User: The site I'm studying features a tryptophan on a strand of an AA1-like domain-containing protein from Eurotiales. What does a minibinder need there?

The target, possibly one domain of the protein: MQFTNTAALACALFSSIGLAAPRESAWGSVATVQLANDHSGANANVNIPVDGEKRSVQELWGHTAVAEHGLVFASSTQLTAFKQTTSCTFTKGDKVEATLNAQKTWASFGGVVDLCDAYIVCECDL

The starting binder, 90 residues long: GRLVVVEAPKDIDPTKIVRAFVQIKNALENYDSLNPPGKGNRYYIFELDDKELEKAAKDDIVTVWATFEYREGEDIKAAPRIPVIVDLNQ

Co-folded model of the target and the binder:
């Protein structure tokens, strides 16, 4: 009794599954991140390297439309240009304020918040 | 819930759309389209929660923002948000 078709079929199935292309790595790319004040209608986009480095929100947005007297106010944030494996996280102290990635590309801060002491990190989330 | 239909921006190739969602102004949630993206559809259907619409309404009018995300090369981009006016008396 020969099952040569079974062996060939198993190899074909294994080859199909094993040859699925991996997701494109976001390391070294640039993500565009928007802060918006949905109360005032102001918004601004900033390009942020995907390199795992912590960056000051005030330094990034402090001269944009969401800044008032150098303080940054936002109610929401959005990834507006990004690779599939990009993840960006806003923190204030030890608290995570929002996380953005390909599954959750928009987040509310729960109202208009002051982000002057906040940081953002963009990294590849494989 | 209430069904809302939004046309994708004409300058976006509808086969490149990877996600469509709407946000009720000042709500904490978004609503992904009921119909799948990337099939060449130009119209997208969303089911919104009646309680969230009632909370956001002013004179029975609610602003809803639609976002279309599309592939451009190896990147995903978001079009500018589209305001959609929902009249709760309709």
């Amino acid at each position: 009794m020969q099952f040569t078709n079974t062996a060939a079929l198993a190899c074909a199935l294994f080859s199909s599954i094993g040859l699925a292309a991996p997701r494109e790595s976001a390391w070294g790319s640039v993500a565009t991140v928007q802060l918006a004040n949905d109360h005032s209608g102001a918004n601004a986009n900033v390009n942020i390297p995907v390199d795992g480095e912590k960056r000051s929100v005030q330094e990034l947005w402090g001269h944009t439309a969401v800044a008032e007297h150098g303080l940054v106010f936002a109610s929401s944030t959005q990834l507006t240009a990004f690779k599939q494996t990009t993840s960006c996280t806003f923190t204030k102290g030890d608290k995570v304020e929002a996380t953005l990635n390909a599954q959750k590309t928009w987040a509310s801060f729960g109202g208009v918040v002051d982000l002057c002491d906040a940081y953002i990190v963009c990294e590849c989330d494989l | 819930g209430r069904l809302v239909v939004v046309e994708a921006p004409k300058d976006i190739d509808p086969t490149k759309i990877v996600r469509a969602f709407v946000q009720i102004k000042n709500a904490l949630e978004n609503y992904d389209s009921l119909n799948p993206p990337g099939k060449g559809n130009r119209y997208y259907i969303f089911e919104l929660d009646d309680k969230e619409l009632e909370k956001a309404a002013k004179d029975d009018i609610v602003t809803v923002w639609a976002t279309f995300e599309y592939r451009e090369g190896e990147d995903i981009k978001a079009a500018p948000r589209i305001p959609v006016i929902v009249d709760l008396n309709q």

Expert: That tryptophan is target Trp106, and binder Phe21 and Gln23 rest against it. The binder's fifth strand pairs with the backbone of target Thr80 and Phe82, while binder Arg19 and Glu69 hydrogen-bond to target Thr105. All structures and outcomes here are computed, not measured.

User: Binder Glu74 forms a salt bridge with target Lys83, and binder Ile76 lies against target Phe82 and Gln84. Is the E74D, I76S variant predicted to bind more strongly?

Expert: No, it appears comparable, so the start stays. Asp74 loses the salt bridge, while Ser76 keeps the backbone pairing and hydrogen-bonds to target Gln84. Gains may offset losses.

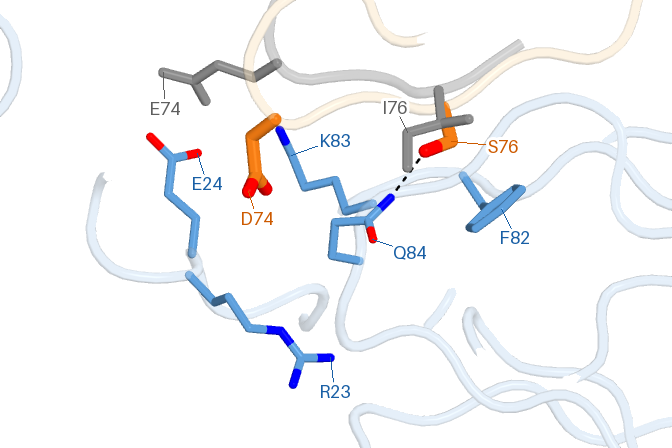
Binder I76S and E74D near target Glu24, Phe82, Lys83 and Gln84, with old side chains gray, new ones orange and target residues blue. Throughout, dashed lines are the polar contacts of just the one model drawn; the discussion ignores those that don't recur across predictions.

User: Binder Phe21 meets target Trp106 from the second strand. True or false: with F21N, the binder no longer binds as well as the start.

Expert: True, it is predicted to bind far less well. No reliable binding arrangement emerges, probably because a small polar amide cannot supply the hydrophobic surface that suits the tryptophan.

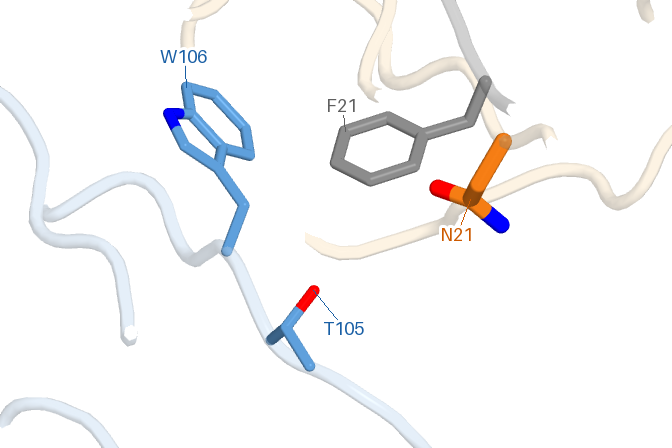
Binder F21N beside target Thr105 and Trp106.

User: On the binder's fourth strand, Thr67 grazes target Gln78 and Glu69 bonds to target Thr105. Give a verdict on T67N with E69N: tighter, looser or the same?

Expert: Much looser in the prediction, with no dependable placement. Asparagine may be too short to replace the glutamate, though either replacement could be responsible.

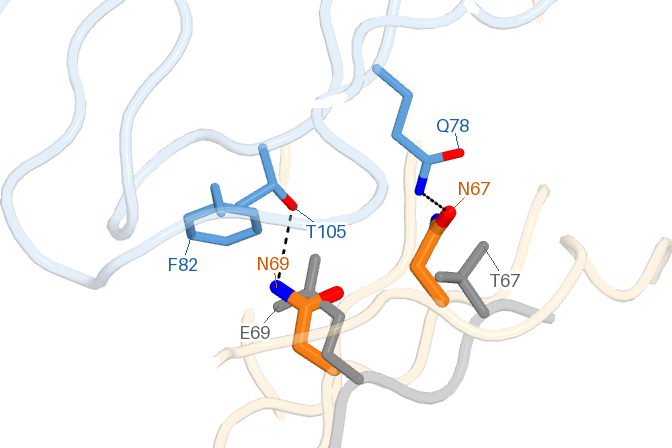
Binder E69N and T67N near target Gln78, Phe82 and Thr105.

User: Can I order E69Q with E74D, changing the binder's partners for target Thr105 and Lys83, without worrying about losing binding?

Expert: No, predicted binding drops sharply, and the complex becomes uncertain. E74D was tolerated alongside I76S, so suspicion falls on E69Q, which keeps the length but removes the charge.

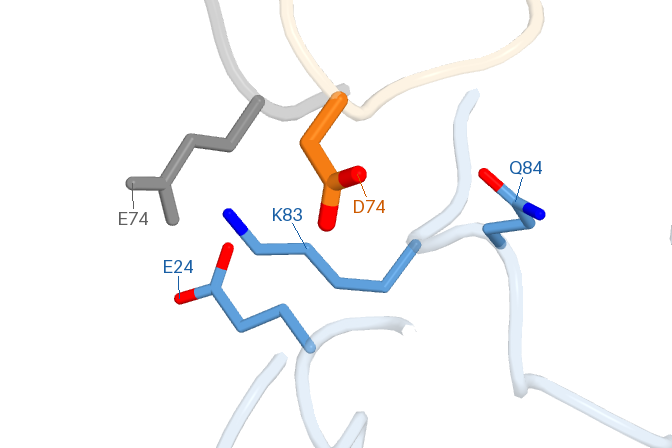
Binder E74D near target Glu24, Lys83 and Gln84.

User: Binder Asn30, in a loop, brushes target Trp106. Is the N30L variant predicted to bind more strongly?

Expert: No, it appears to bind more weakly. It cannot be placed with confidence, so contacts offer no explanation, but hydrophobicity alone seems insufficient here.

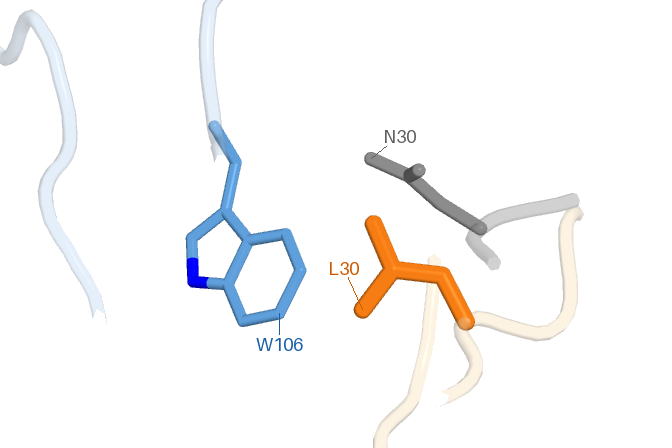
Binder N30L beside target Trp106.

User: Binder Trp65, on the fourth strand, has no lasting target contact, whereas binder Glu69 holds target Thr105. True or false: with W65Y and E69Q, binding falls below the start's.

Expert: True, predicted binding is far weaker, and the docking is unresolved. Every variant lacking binder Glu69 fares badly, suggesting that its carboxylate matters as a strong hydrogen-bond acceptor, although none changes it alone.

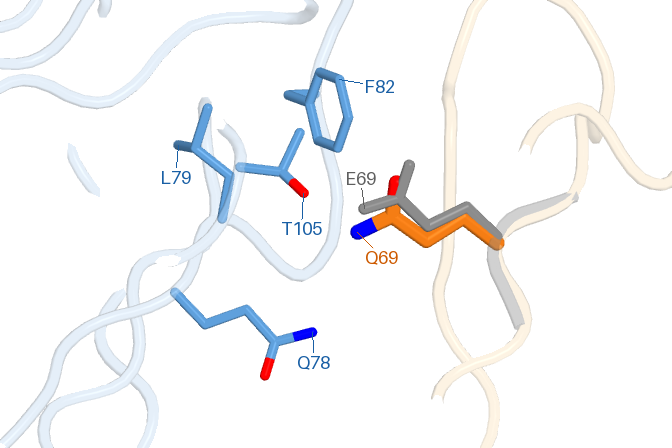
Binder E69Q, laid onto the earlier design's pose, near target Gln78, Leu79, Phe82 and Thr105.

User: The binder's loop residue Leu28 skims target Trp106, Ser108 and Gly110. What is the verdict on L28K: tighter, looser or the same?

Expert: About the same, as modelled, so the start stays. Lys28 makes no persistent contact and can probably leave its charge in water.

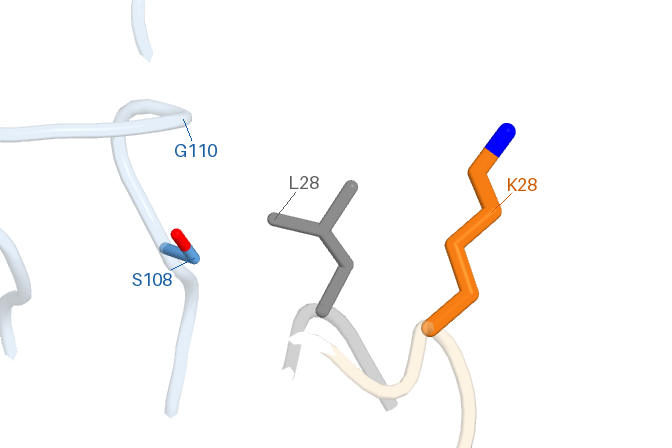
Binder L28K near target Ser108 and Gly110.

User: Binder Arg19, on the second strand, hydrogen-bonds to target Thr105. Can I order R19H without losing binding?

Expert: Yes, binding is expected to hold steady, though the replacement is not kept. His19 only grazes the threonine, while binder Glu29 gains a salt bridge to target Lys104. That may compensate, or the original bond may contribute little.

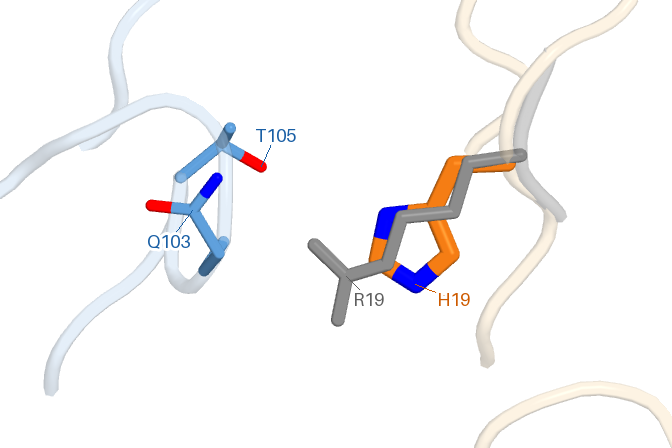
Binder R19H near target Gln103 and Thr105.

User: Binder Asn30 scarcely reaches target Trp106, and binder Trp65 has no regular partner. Is the N30P, W65N variant predicted to bind more strongly?

Expert: Yes, it appears to, and it becomes the best design so far. Pro30 sits against target Trp106, Asn65 stays unengaged, and binder Arg81 gains a hydrogen bond to target Gln34. Proline may stiffen the loop and fit the tryptophan as leucine cannot, but its effect is not isolated.

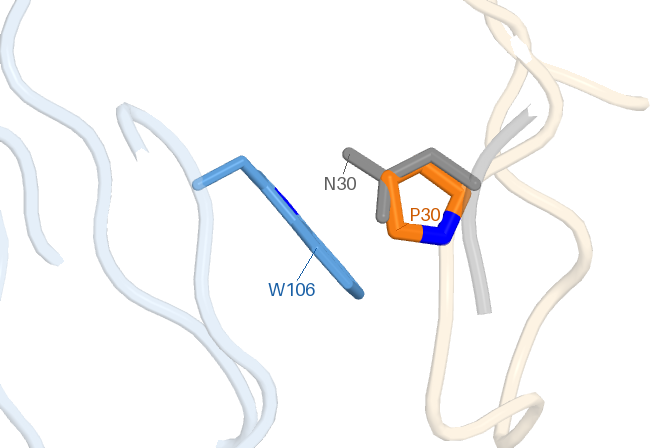
Binder N30P beside target Trp106.

User: Binder Asp75, on the fifth strand, forms a salt bridge with target Lys83. True or false: adding D75I weakens the best design so far.

Expert: False; predicted binding improves, and D75I is kept. Ile75 lies against target Ala81, Phe82 and Lys83, although binder Glu74 also loses its bridge to that lysine. Nonpolar contact and isoleucine's preference for strands probably outweigh the charge pairs.

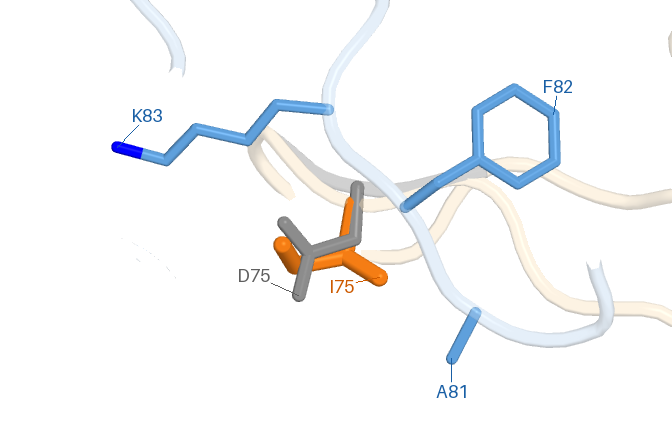
Binder D75I near target Ala81, Phe82 and Lys83.

User: Binder Asn26 hydrogen-bonds from a loop to target His39. Your verdict on N26G: tighter, looser or the same?

Expert: Tighter, by prediction, so it carries forward. Gly26 has no stable target contact, while binder Glu74 regains its bridge to target Lys83. The contacts do not clearly explain the gain; glycine may allow a more relaxed turn.

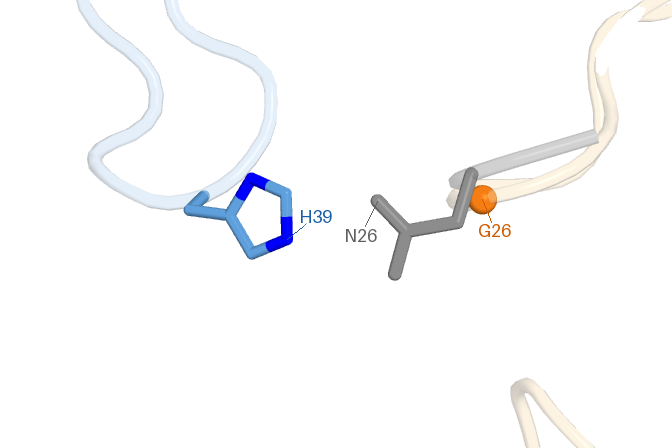
Binder N26G beside target His39.

User: Binder Ile75 covers target Ala81 through Lys83, and binder Ala78, on the same strand, pairs with target Thr80. Can I order I75D with A78K without risking binding?

Expert: No, expect a large drop. No convincing complex emerges. Restoring aspartate undoes an earlier gain, and lysine may crowd the paired strands, but their shares cannot be separated.

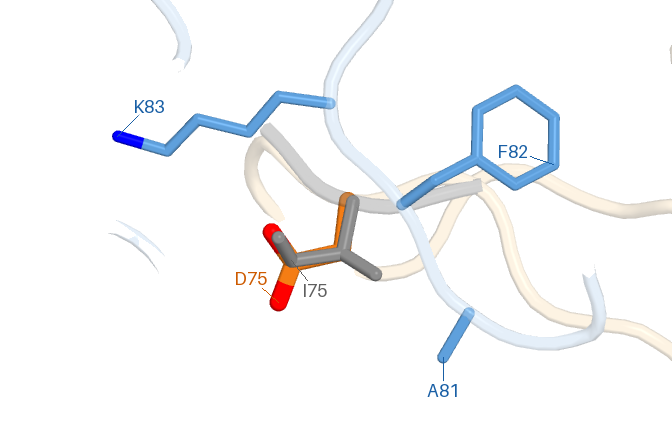
Binder I75D, laid onto the earlier design's pose, near target Ala81, Phe82 and Lys83.

User: Is A78Q alone, replacing the binder alanine that rests on target Thr80, predicted to bind more strongly?

Expert: No, it appears far weaker. The glutamine keeps the backbone pairing and even adds a hydrogen bond to target Gln78, so the contacts don't explain the loss. Perhaps only a small side chain fits without strain.

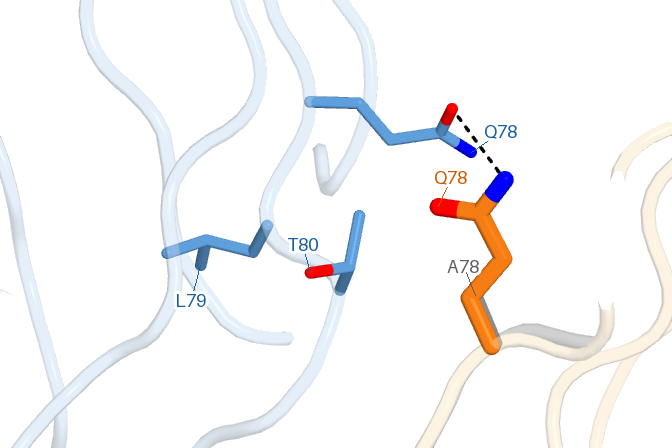
Binder A78Q near target Gln78, Leu79 and Thr80.

User: The binder's loop residue Lys25 just reaches target Asp38, and binder Asn65 remains unengaged. True or false: with K25P and N65W, binding falls short of the best design so far.

Expert: False; it is predicted to bind better, and both are kept. Pro25 nestles against target Asp38 and His39. The restored Trp65 now hydrogen-bonds to the backbone of target Asp38 and leans on target Gly41. The altered loop may help it engage, though neither replacement can take sole credit.

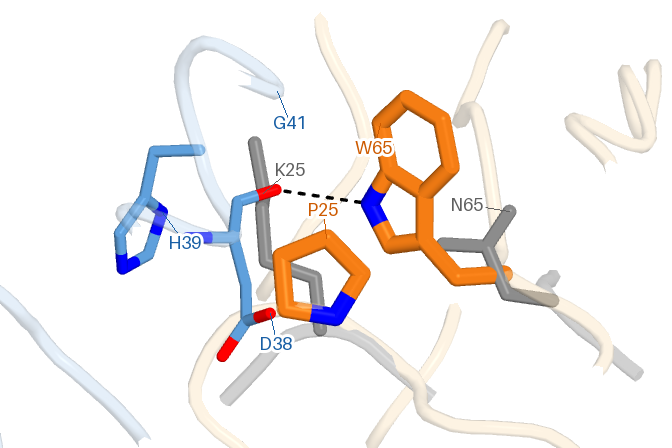
Binder K25P and N65W near target Asp38, His39 and Gly41.

User: On the binder's second and fourth strands, Gln23 rests on target Trp106 and Arg71 grazes target Gln84. Give a verdict on Q23H with R71L: tighter, looser or the same?

Expert: About the same, as computed, so neither is kept. His23 retains the tryptophan contact and hydrogen-bonds to target Asp38, while Leu71 stays marginal. The new bond may merely replace bonds to water.

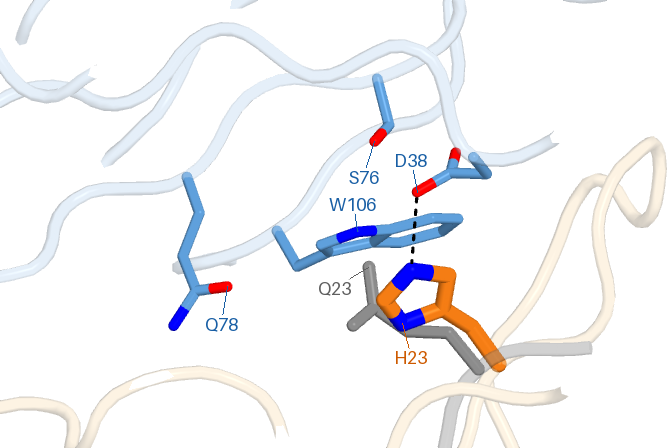
Binder Q23H near target Asp38, Ser76, Gln78 and Trp106.

User: Binder Phe21 still lies against target Trp106. Can I order F21L without losing binding?

Expert: Yes, predicted binding holds steady, though the phenylalanine stays. Leu21 makes only light contact with target Gln78, Thr105 and Trp106. Set beside F21N, this suggests that hydrophobicity matters more here than an aromatic ring.

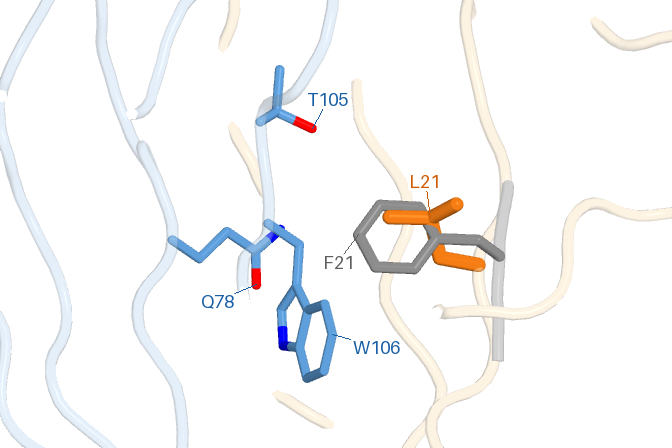
Binder F21L near target Gln78, Thr105 and Trp106.

User: Binder Thr67 skims target Gln78, and binder Ile76 meets target Phe82 and Gln84. Is the T67V, I76L variant predicted to bind more strongly?

Expert: No, it appears comparable and is not carried forward. Both positions keep their contacts, probably because the side chains change little in size.

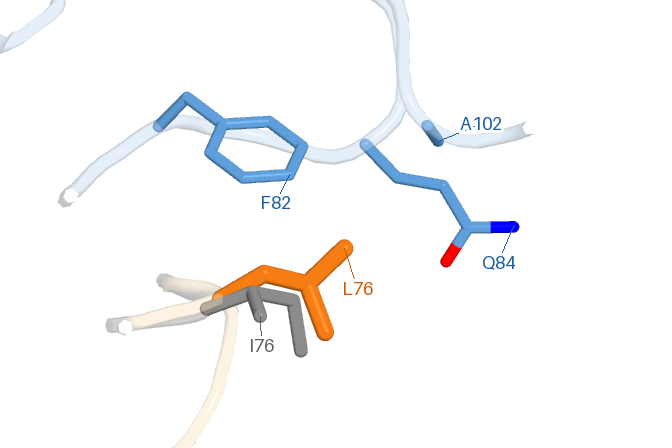
Binder I76L near target Phe82, Gln84 and Ala102.

User: Binder Gln23 sits against target Trp106. True or false: with Q23Y, the binder no longer matches the best design so far.

Expert: False; it is predicted to bind about as well, and the glutamine stays. Tyr23 touches target Asp38 and Trp106, and the backbone of binder Ala27 gains a hydrogen bond to target Ser108. The position seems to have room for a ring without needing one.

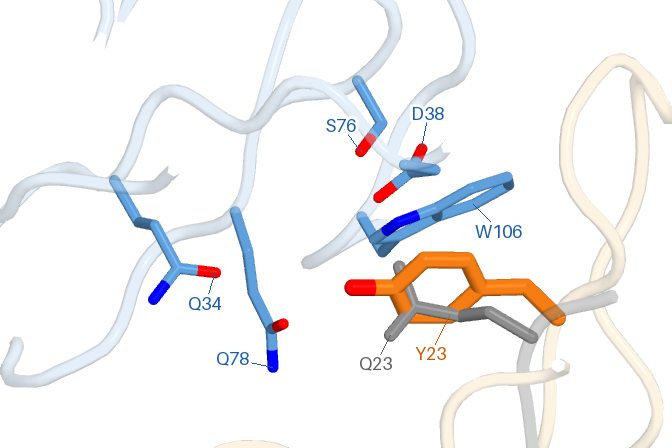
Binder Q23Y near target Gln34, Asp38, Gln78 and Trp106.

User: Which design ranks highest overall?

Expert: The one carrying K25P, N26G, N30P and D75I, with binder Trp65 restored. It is predicted to bind far better than the start, with a confidently modelled interface.

Its sequence: GRLVVVEAPKDIDPTKIVRAFVQIPGALEPYDSLNPPGKGNRYYIFELDDKELEKAAKDDIVTVWATFEYREGEIIKAAPRIPVIVDLNQ

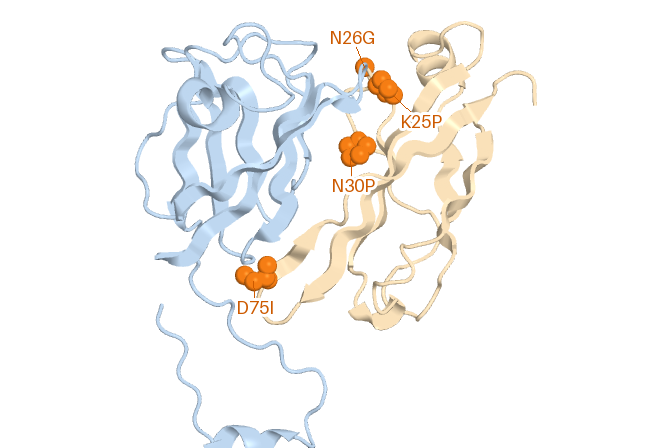
The whole final complex, with the target pale blue, the binder pale orange and side chains that differ from the start as orange spheres.

User: What does this target want from a binder?

Expert: The predictions favor a binder strand paired with the backbone of target Thr80 and Phe82, carrying a small alanine at position 78 and a hydrophobic isoleucine at 75. Around target Trp106, they favor phenylalanine or leucine at binder position 21. Binder Glu69 appears to be the preferred partner for target Thr105, although that rests on paired replacements.

They also favor glycine at binder position 26, along with binder Pro30 against target Trp106 and binder Pro25 and Trp65 by target Asp38, though those three are never assessed singly. Binder positions 19, 23, 28 and 76 look more forgiving.

The predictions argue against a small polar residue at binder position 21, leucine at 30, a neutral amide at 69, aspartate at 75 and a long side chain at 78. An extra hydrogen bond or salt bridge does not by itself mean better predicted binding.